Biochemist: What is the target, and where is the site?

Structural biologist: It is a STAS/SEC14 domain-containing protein from Alphaproteobacteria. The site is a largely nonpolar helical surface bordered by more polar loops. Every structure and effect on binding here comes from computation, not experiment.

Biochemist: The target sequence is: MLTTDTITEFDPGIANVHAFRITGAVTREDMAAMGERMNTLFDAVPKDQKIDMLLVFETERSAEPGANWSVDAMKAQAKAVTSVRNYVVANAPGDAGSIVETVGKALPVEAKSFDTEEAALAWLKTDEAKAA

The starting binder, 81 residues long, is: MFEEELIKVFAEIVRELAKNEEQKKLLIKALLYVQYFAILDEISEEEDLTEEELEEFFKKFDEEAKEEEKRIEKILEEEEQ

The first round puts leucine in place of binder Glu16 in helix 1, with tryptophan for Tyr33 and leucine for Phe37 in helix 2. Is that an improvement?

Structural biologist: The start has no reliable docking position, so its contacts are unknown. The variant is a predicted step backward and remains unplaced. The start stays the parent, our best design so far.

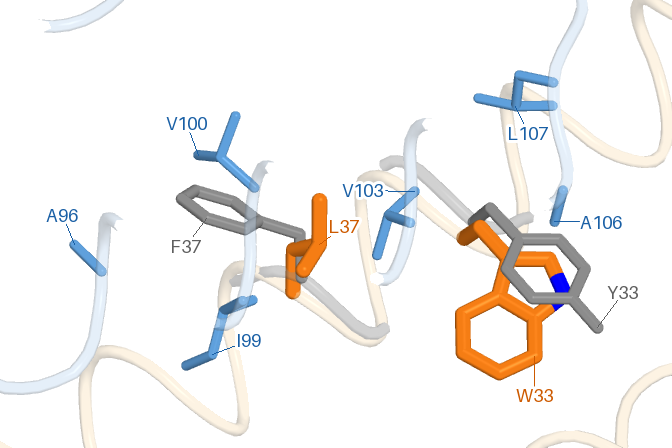
Leu37 and Trp33 near target Ile99, Val103 and Leu107, with old side chains gray, new ones orange and target residues blue. These views use one predicted model apiece and draw its polar contacts as dashes; the description keeps to bonds found in a majority of the models.

Biochemist: Would leucine in place of loop residue Lys19, with isoleucine for Ala30, beat the parent?

Structural biologist: It would probably fall short in the model. The added nonpolar bulk brings no settled binding mode.

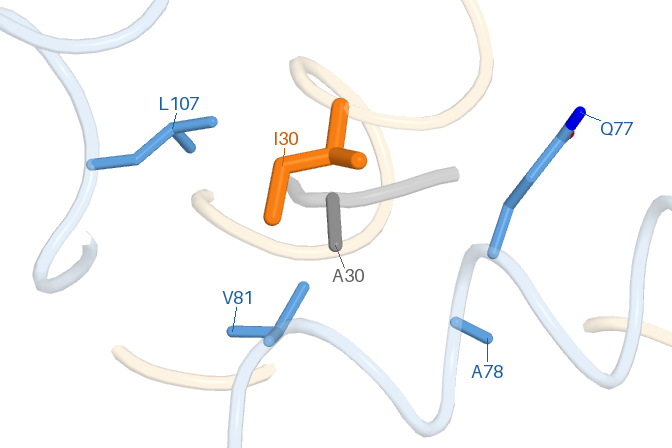
Isoleucine replacing Ala30, near target Val81 and Leu107.

Biochemist: Do arginine in place of Lys8 and asparagine in place of Glu42 reinforce the interaction?

Structural biologist: The prediction leaves it about as is, with placement still uncertain. We keep the parent.

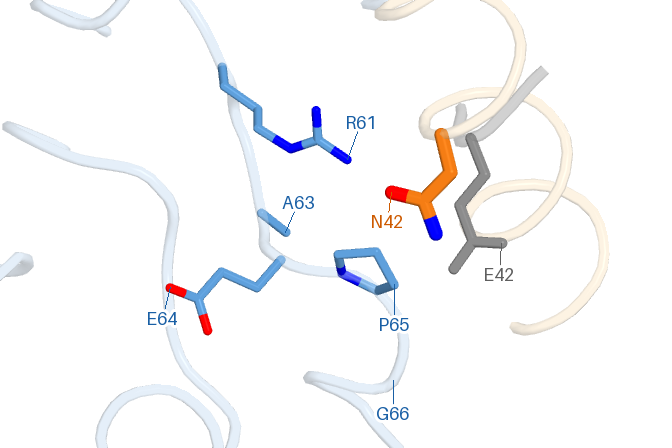
Asparagine replacing Glu42, near target Ala63 and Pro65.

Biochemist: Would lysine in place of Leu17, with asparagine for Asp41, strengthen the grip?

Structural biologist: The computed grip weakens, and there are no trustworthy contacts to explain why.

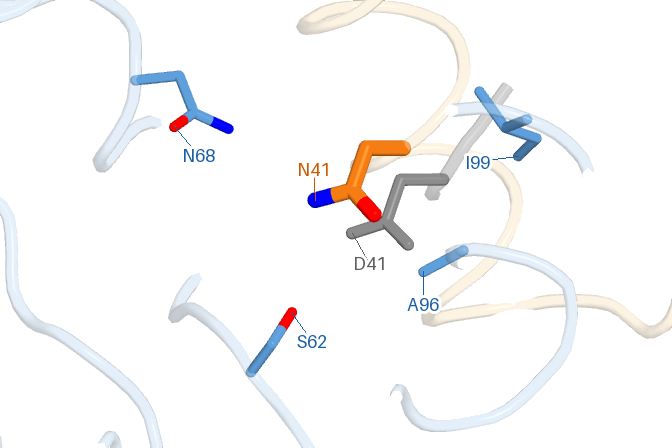
Asparagine replacing Asp41, near target Ala96 and Ile99.

Biochemist: Do methionine in place of Leu26 and glutamine in place of Glu45 favour binding?

Structural biologist: They are predicted to make little difference. The docking remains unresolved, and the parent stays.

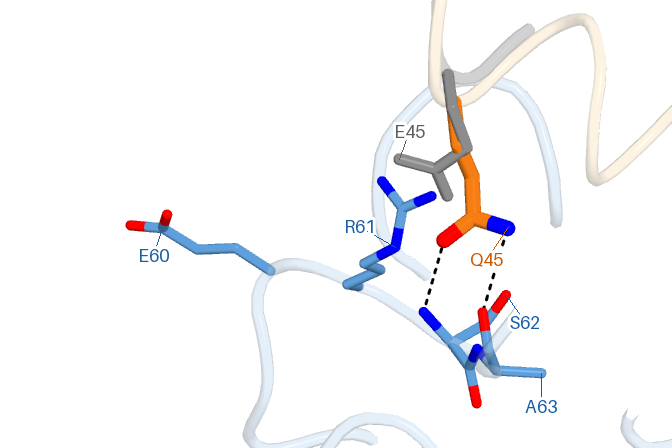
Glutamine replacing Glu45, near target Arg61 and Ser62.

Biochemist: How does affinity respond to valine in place of Ile13 and tyrosine in place of Leu31?

Structural biologist: Predicted affinity falls, again with no dependable complex to interpret.

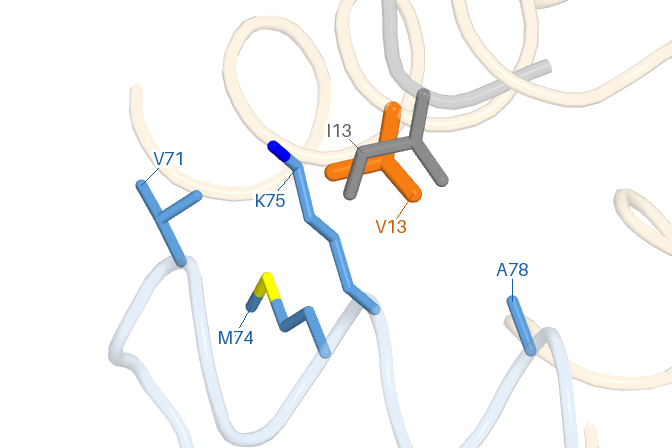
Valine replacing Ile13, near target Met74 and Lys75.

Biochemist: Is asparagine in place of Gln35, with isoleucine for Asp41 and asparagine for Glu42, an improvement?

Structural biologist: Yes, a large predicted improvement, and this becomes the parent. The binder now docks confidently along helix 2. Asn35 hydrogen-bonds to target Gln77, and Ile41 packs against target Ala96 and Ile99. Asn42 bonds to the backbone of target Ala63 and rests on Pro65. A nonpolar patch plausibly suits isoleucine better than aspartate, whose charge is costly to bury, but no substitution is isolated.

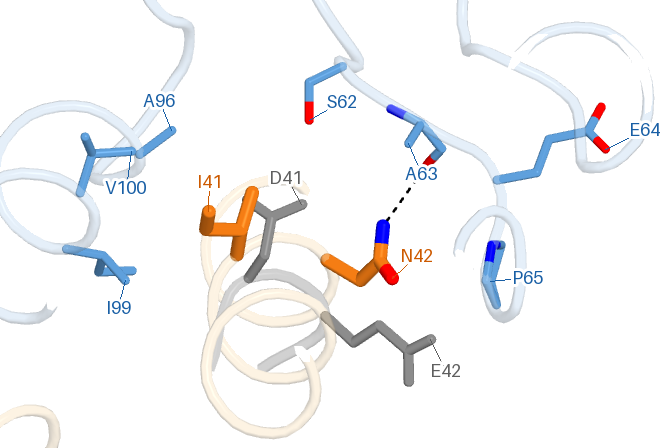
Ile41 and Asn42 replacing aspartate and glutamate, near target Ala63, Pro65, Ala96 and Ile99.

Biochemist: Next come isoleucine in place of Leu31, histidine for Val34 and phenylalanine for Leu54 in helix 3. On the target, Leu31 touches Met74 and Ala78, Val34 touches Gln77, and Leu54 touches Asp95 and Ile99. Would this beat the parent?

Structural biologist: It is expected to fall far short. His34 and Phe54 keep those partners, but Ile31 loses Met74. Binder Asn35 switches from target Gln77 to Asn68 and Trp69, and binder Phe37 leaves target Thr102. The new shapes may shift how helix 2 sits.

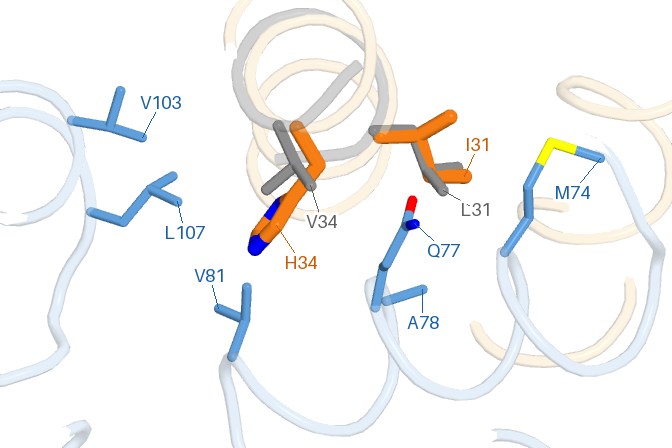
His34 and Ile31 replacing valine and leucine, near target Met74, Gln77 and Ala78.

Biochemist: Binder Leu40 lies against target Ile99, while loop residue Leu49 only grazes target Asp95. Do tryptophan in place of Leu40 and lysine in place of Leu49 reinforce the interaction?

Structural biologist: The model says they undermine it. Both keep the same partners, so the contacts don't explain the loss.

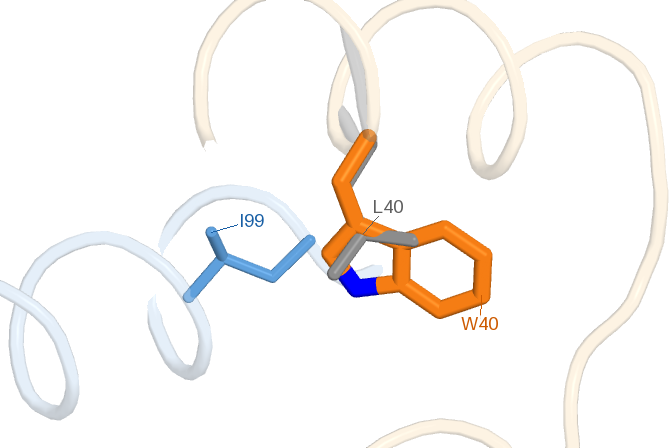
Tryptophan replacing Leu40, beside target Ile99.

Biochemist: Would lysine in place of Glu12, which has no steady partner, and isoleucine in place of Val34, which touches target Gln77, strengthen the grip?

Structural biologist: Yes, predicted binding strengthens, and both pass into the new parent. Ile34 keeps Gln77 and also reaches target Leu107, while Lys12 makes no lasting contact. The extra methyl group may fill a nonpolar gap, though the substitutions aren't tested separately.

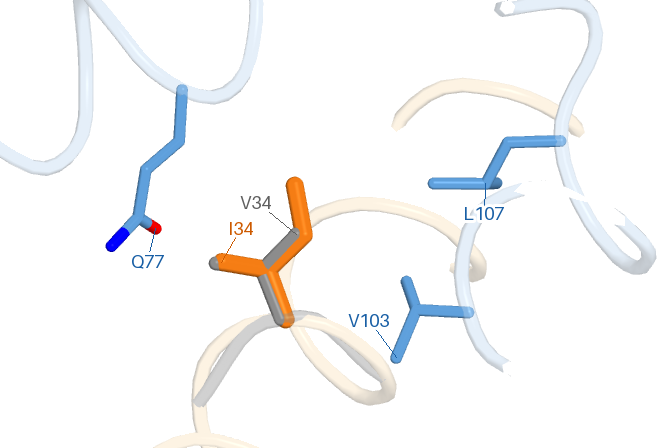
Isoleucine replacing Val34, near target Gln77, Val103 and Leu107.

Biochemist: Consider asparagine in place of Leu27, which rests on target Ala78, and serine in place of Asn35, which bonds to target Gln77. Does that favour binding?

Structural biologist: It strongly disfavours modelled binding. Asn27 bonds to the Ala78 backbone, and Ser35 touches target Trp69 instead of Gln77. New contacts form with target Trp69, Lys75 and Leu107, but binder Val9, Ser44 and Glu45 lose Met74, Asp95 and Pro93, respectively. Serine may be too short to hold Gln77, and asparagine a poor substitute for nonpolar packing.

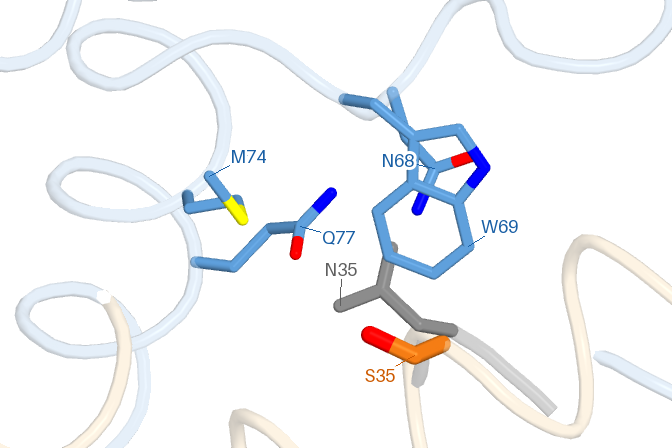
Serine replacing Asn35, near target Trp69 and Gln77.

Biochemist: What about lysine in place of Leu6, tyrosine for Leu31 and valine for Ile34? Leu6 covers target Trp69 and Met74, Leu31 meets Met74 and Ala78, and Ile34 meets Gln77 and Leu107.

Structural biologist: Predicted affinity falls sharply. Lys6 keeps its partners but brings charge to a nonpolar patch. Tyr31 loses Ala78, and Val34 loses Leu107. Binder Tyr33 gains target Val103, but binder Phe10 leaves Met74 and Asn35 releases Gln77. Neither replacement at 31 keeps both of leucine's partners, suggesting that shape matters there.

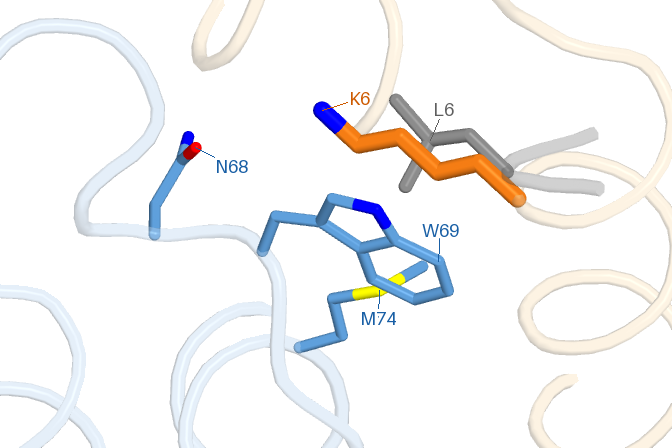
Lysine replacing Leu6, near target Trp69 and Met74.

Biochemist: Is valine in place of Ile13, with lysine for Glu51, an improvement? Ile13 touches target Met74 and Lys75, and Glu51 has no steady partner.

Structural biologist: No, it is a computed step backward. Val13 keeps both partners and Lys51 finds none, so the contacts leave the cause open.

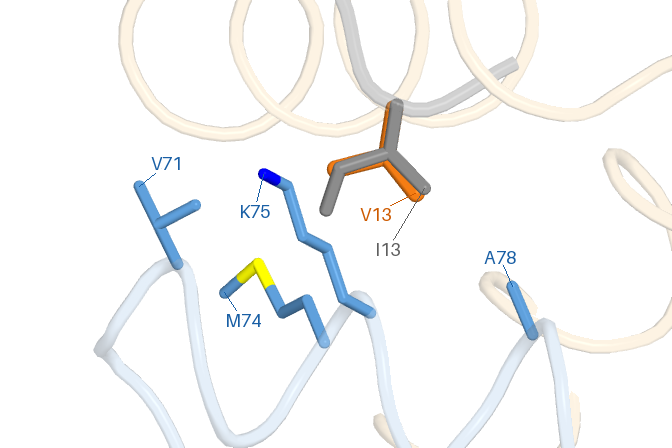
Valine replacing Ile13, beside target Met74 and Lys75.

Biochemist: Now take valine in place of Ile34, glutamate for Asn42 and phenylalanine for Glu45. Ile34 meets target Gln77 and Leu107, and Asn42 meets Ala63 and Pro65. Glu45 lies against target Arg61, Ser62 and Pro93, hydrogen-bonding to Ser62's side chain and backbone. Would this beat the parent?

Structural biologist: It is predicted to fall well short. Val34 again loses Leu107, and Glu42 trades the Ala63 backbone bond for one to target Gly66. Phe45 keeps the packing, but its ring cannot make the Ser62 bonds. Binder Ser44 and Leu54 also leave target Asp95, and Val9 leaves Met74. Losing polar anchors may loosen the whole fit.

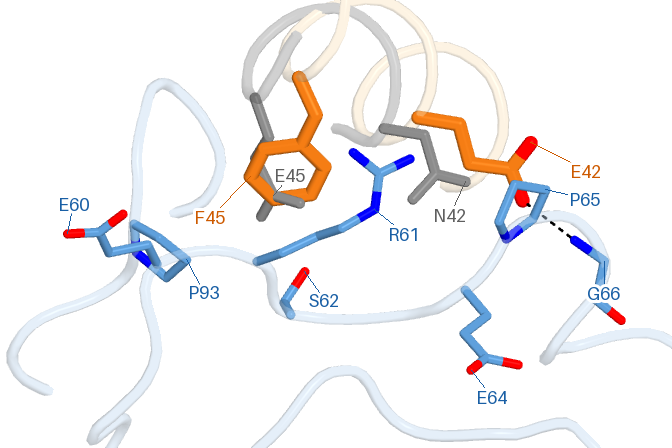
Phe45 and Glu42 replacing glutamate and asparagine, near target Arg61, Ser62, Pro65 and Gly66.

Biochemist: Do leucine in place of Ile13, leucine for Asn35 and threonine for Glu45 reinforce the interaction? The originals meet target Met74 and Lys75, Gln77, and the Ser62 loop, respectively.

Structural biologist: They badly undermine it in the prediction, and the binder can no longer be placed reliably. Leucine cannot hydrogen-bond to Gln77, and threonine may not reach Ser62, but the blame cannot be divided.

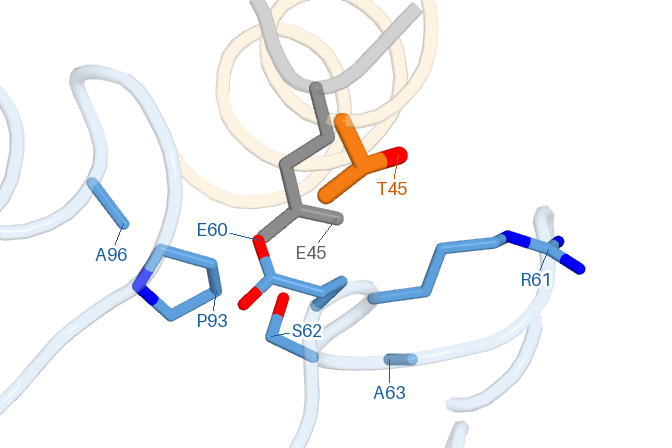
Threonine replacing Glu45, overlaid on the parent's pose near target Arg61, Ser62 and Pro93.

Biochemist: Would aspartate in place of Glu16, valine for Glu45 and phenylalanine for Leu54 strengthen the grip? Glu16 forms a salt bridge with target Lys75, Glu45 bonds to Ser62, and Leu54 touches Asp95 and Ile99.

Structural biologist: The modelled grip weakens greatly. Asp16 loses the bridge, presumably being too short. Val45 touches Ser62 and Pro93 without hydrogen bonds. Phe54 keeps its partners, yet binder Phe37 again leaves target Thr102, hinting at crowding.

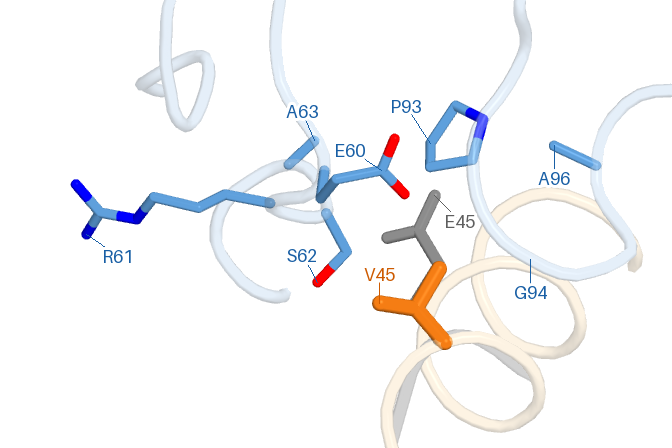
Valine replacing Glu45, near target Ser62 and Pro93.

Biochemist: Do valine in place of Ala30, methionine for Glu45 and glutamine for Glu46 favour binding? Ala30 nestles against target Val81 and Leu107, Glu45 bonds to Ser62, and Glu46 forms a salt bridge with Arg61.

Structural biologist: They heavily disfavour predicted binding, leaving no credible docking position. Two negative charges vanish beside target Arg61, and valine may crowd alanine's niche; either could contribute.

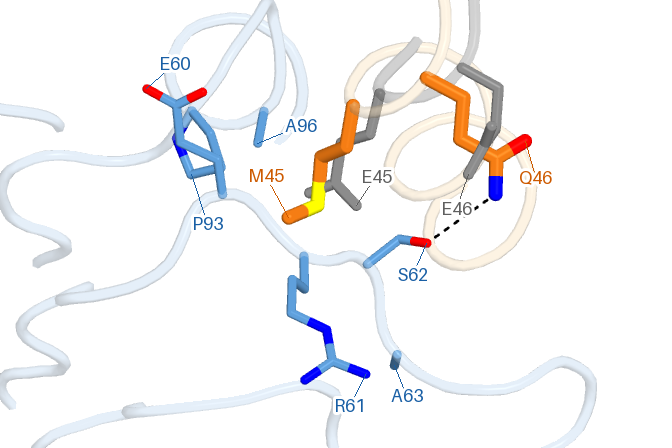
Met45 and Gln46 replacing glutamates, near target Arg61 and Ser62.

Biochemist: Which design is best overall?

Structural biologist: The parent from round ten, carrying Lys12, Ile34, Asn35, Ile41 and Asn42. It has a confident modelled interface and is predicted to bind far better than the start: MFEEELIKVFAKIVRELAKNEEQKKLLIKALLYINYFAILINISEEEDLTEEELEEFFKKFDEEAKEEEKRIEKILEEEEQ

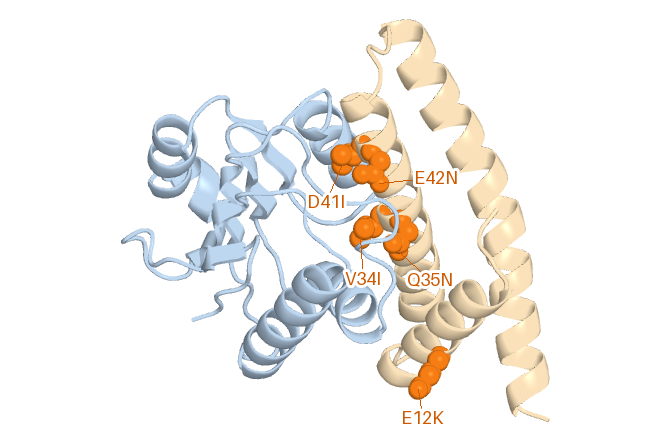
The final complex, with the target pale blue, the binder pale orange and side chains differing from the start as orange spheres.

Biochemist: What does this target want from a binder?

Structural biologist: The predictions favour a well-fitted nonpolar face. Binder Leu6, Phe10, Ile13 and Leu31 gather around target Met74. Binder Ala30 and Ile34 meet target Leu107, while Phe37, Leu40, Ile41 and Leu54 surround target Ile99.

They also favour polar groups with the right reach: binder Asn35 for target Gln77, Asn42 for the Ala63 backbone, and glutamates at 16, 45 and 46 for target Lys75, Ser62 and Arg61.

They argue against charge at binder positions 6 and 41, extra bulk at 30, 40 and 54, reshaping Leu31, shortening 13, 16, 34 or 35, and giving up Glu45's hydrogen bonds. Because substitutions always come in groups, each preference remains an inference.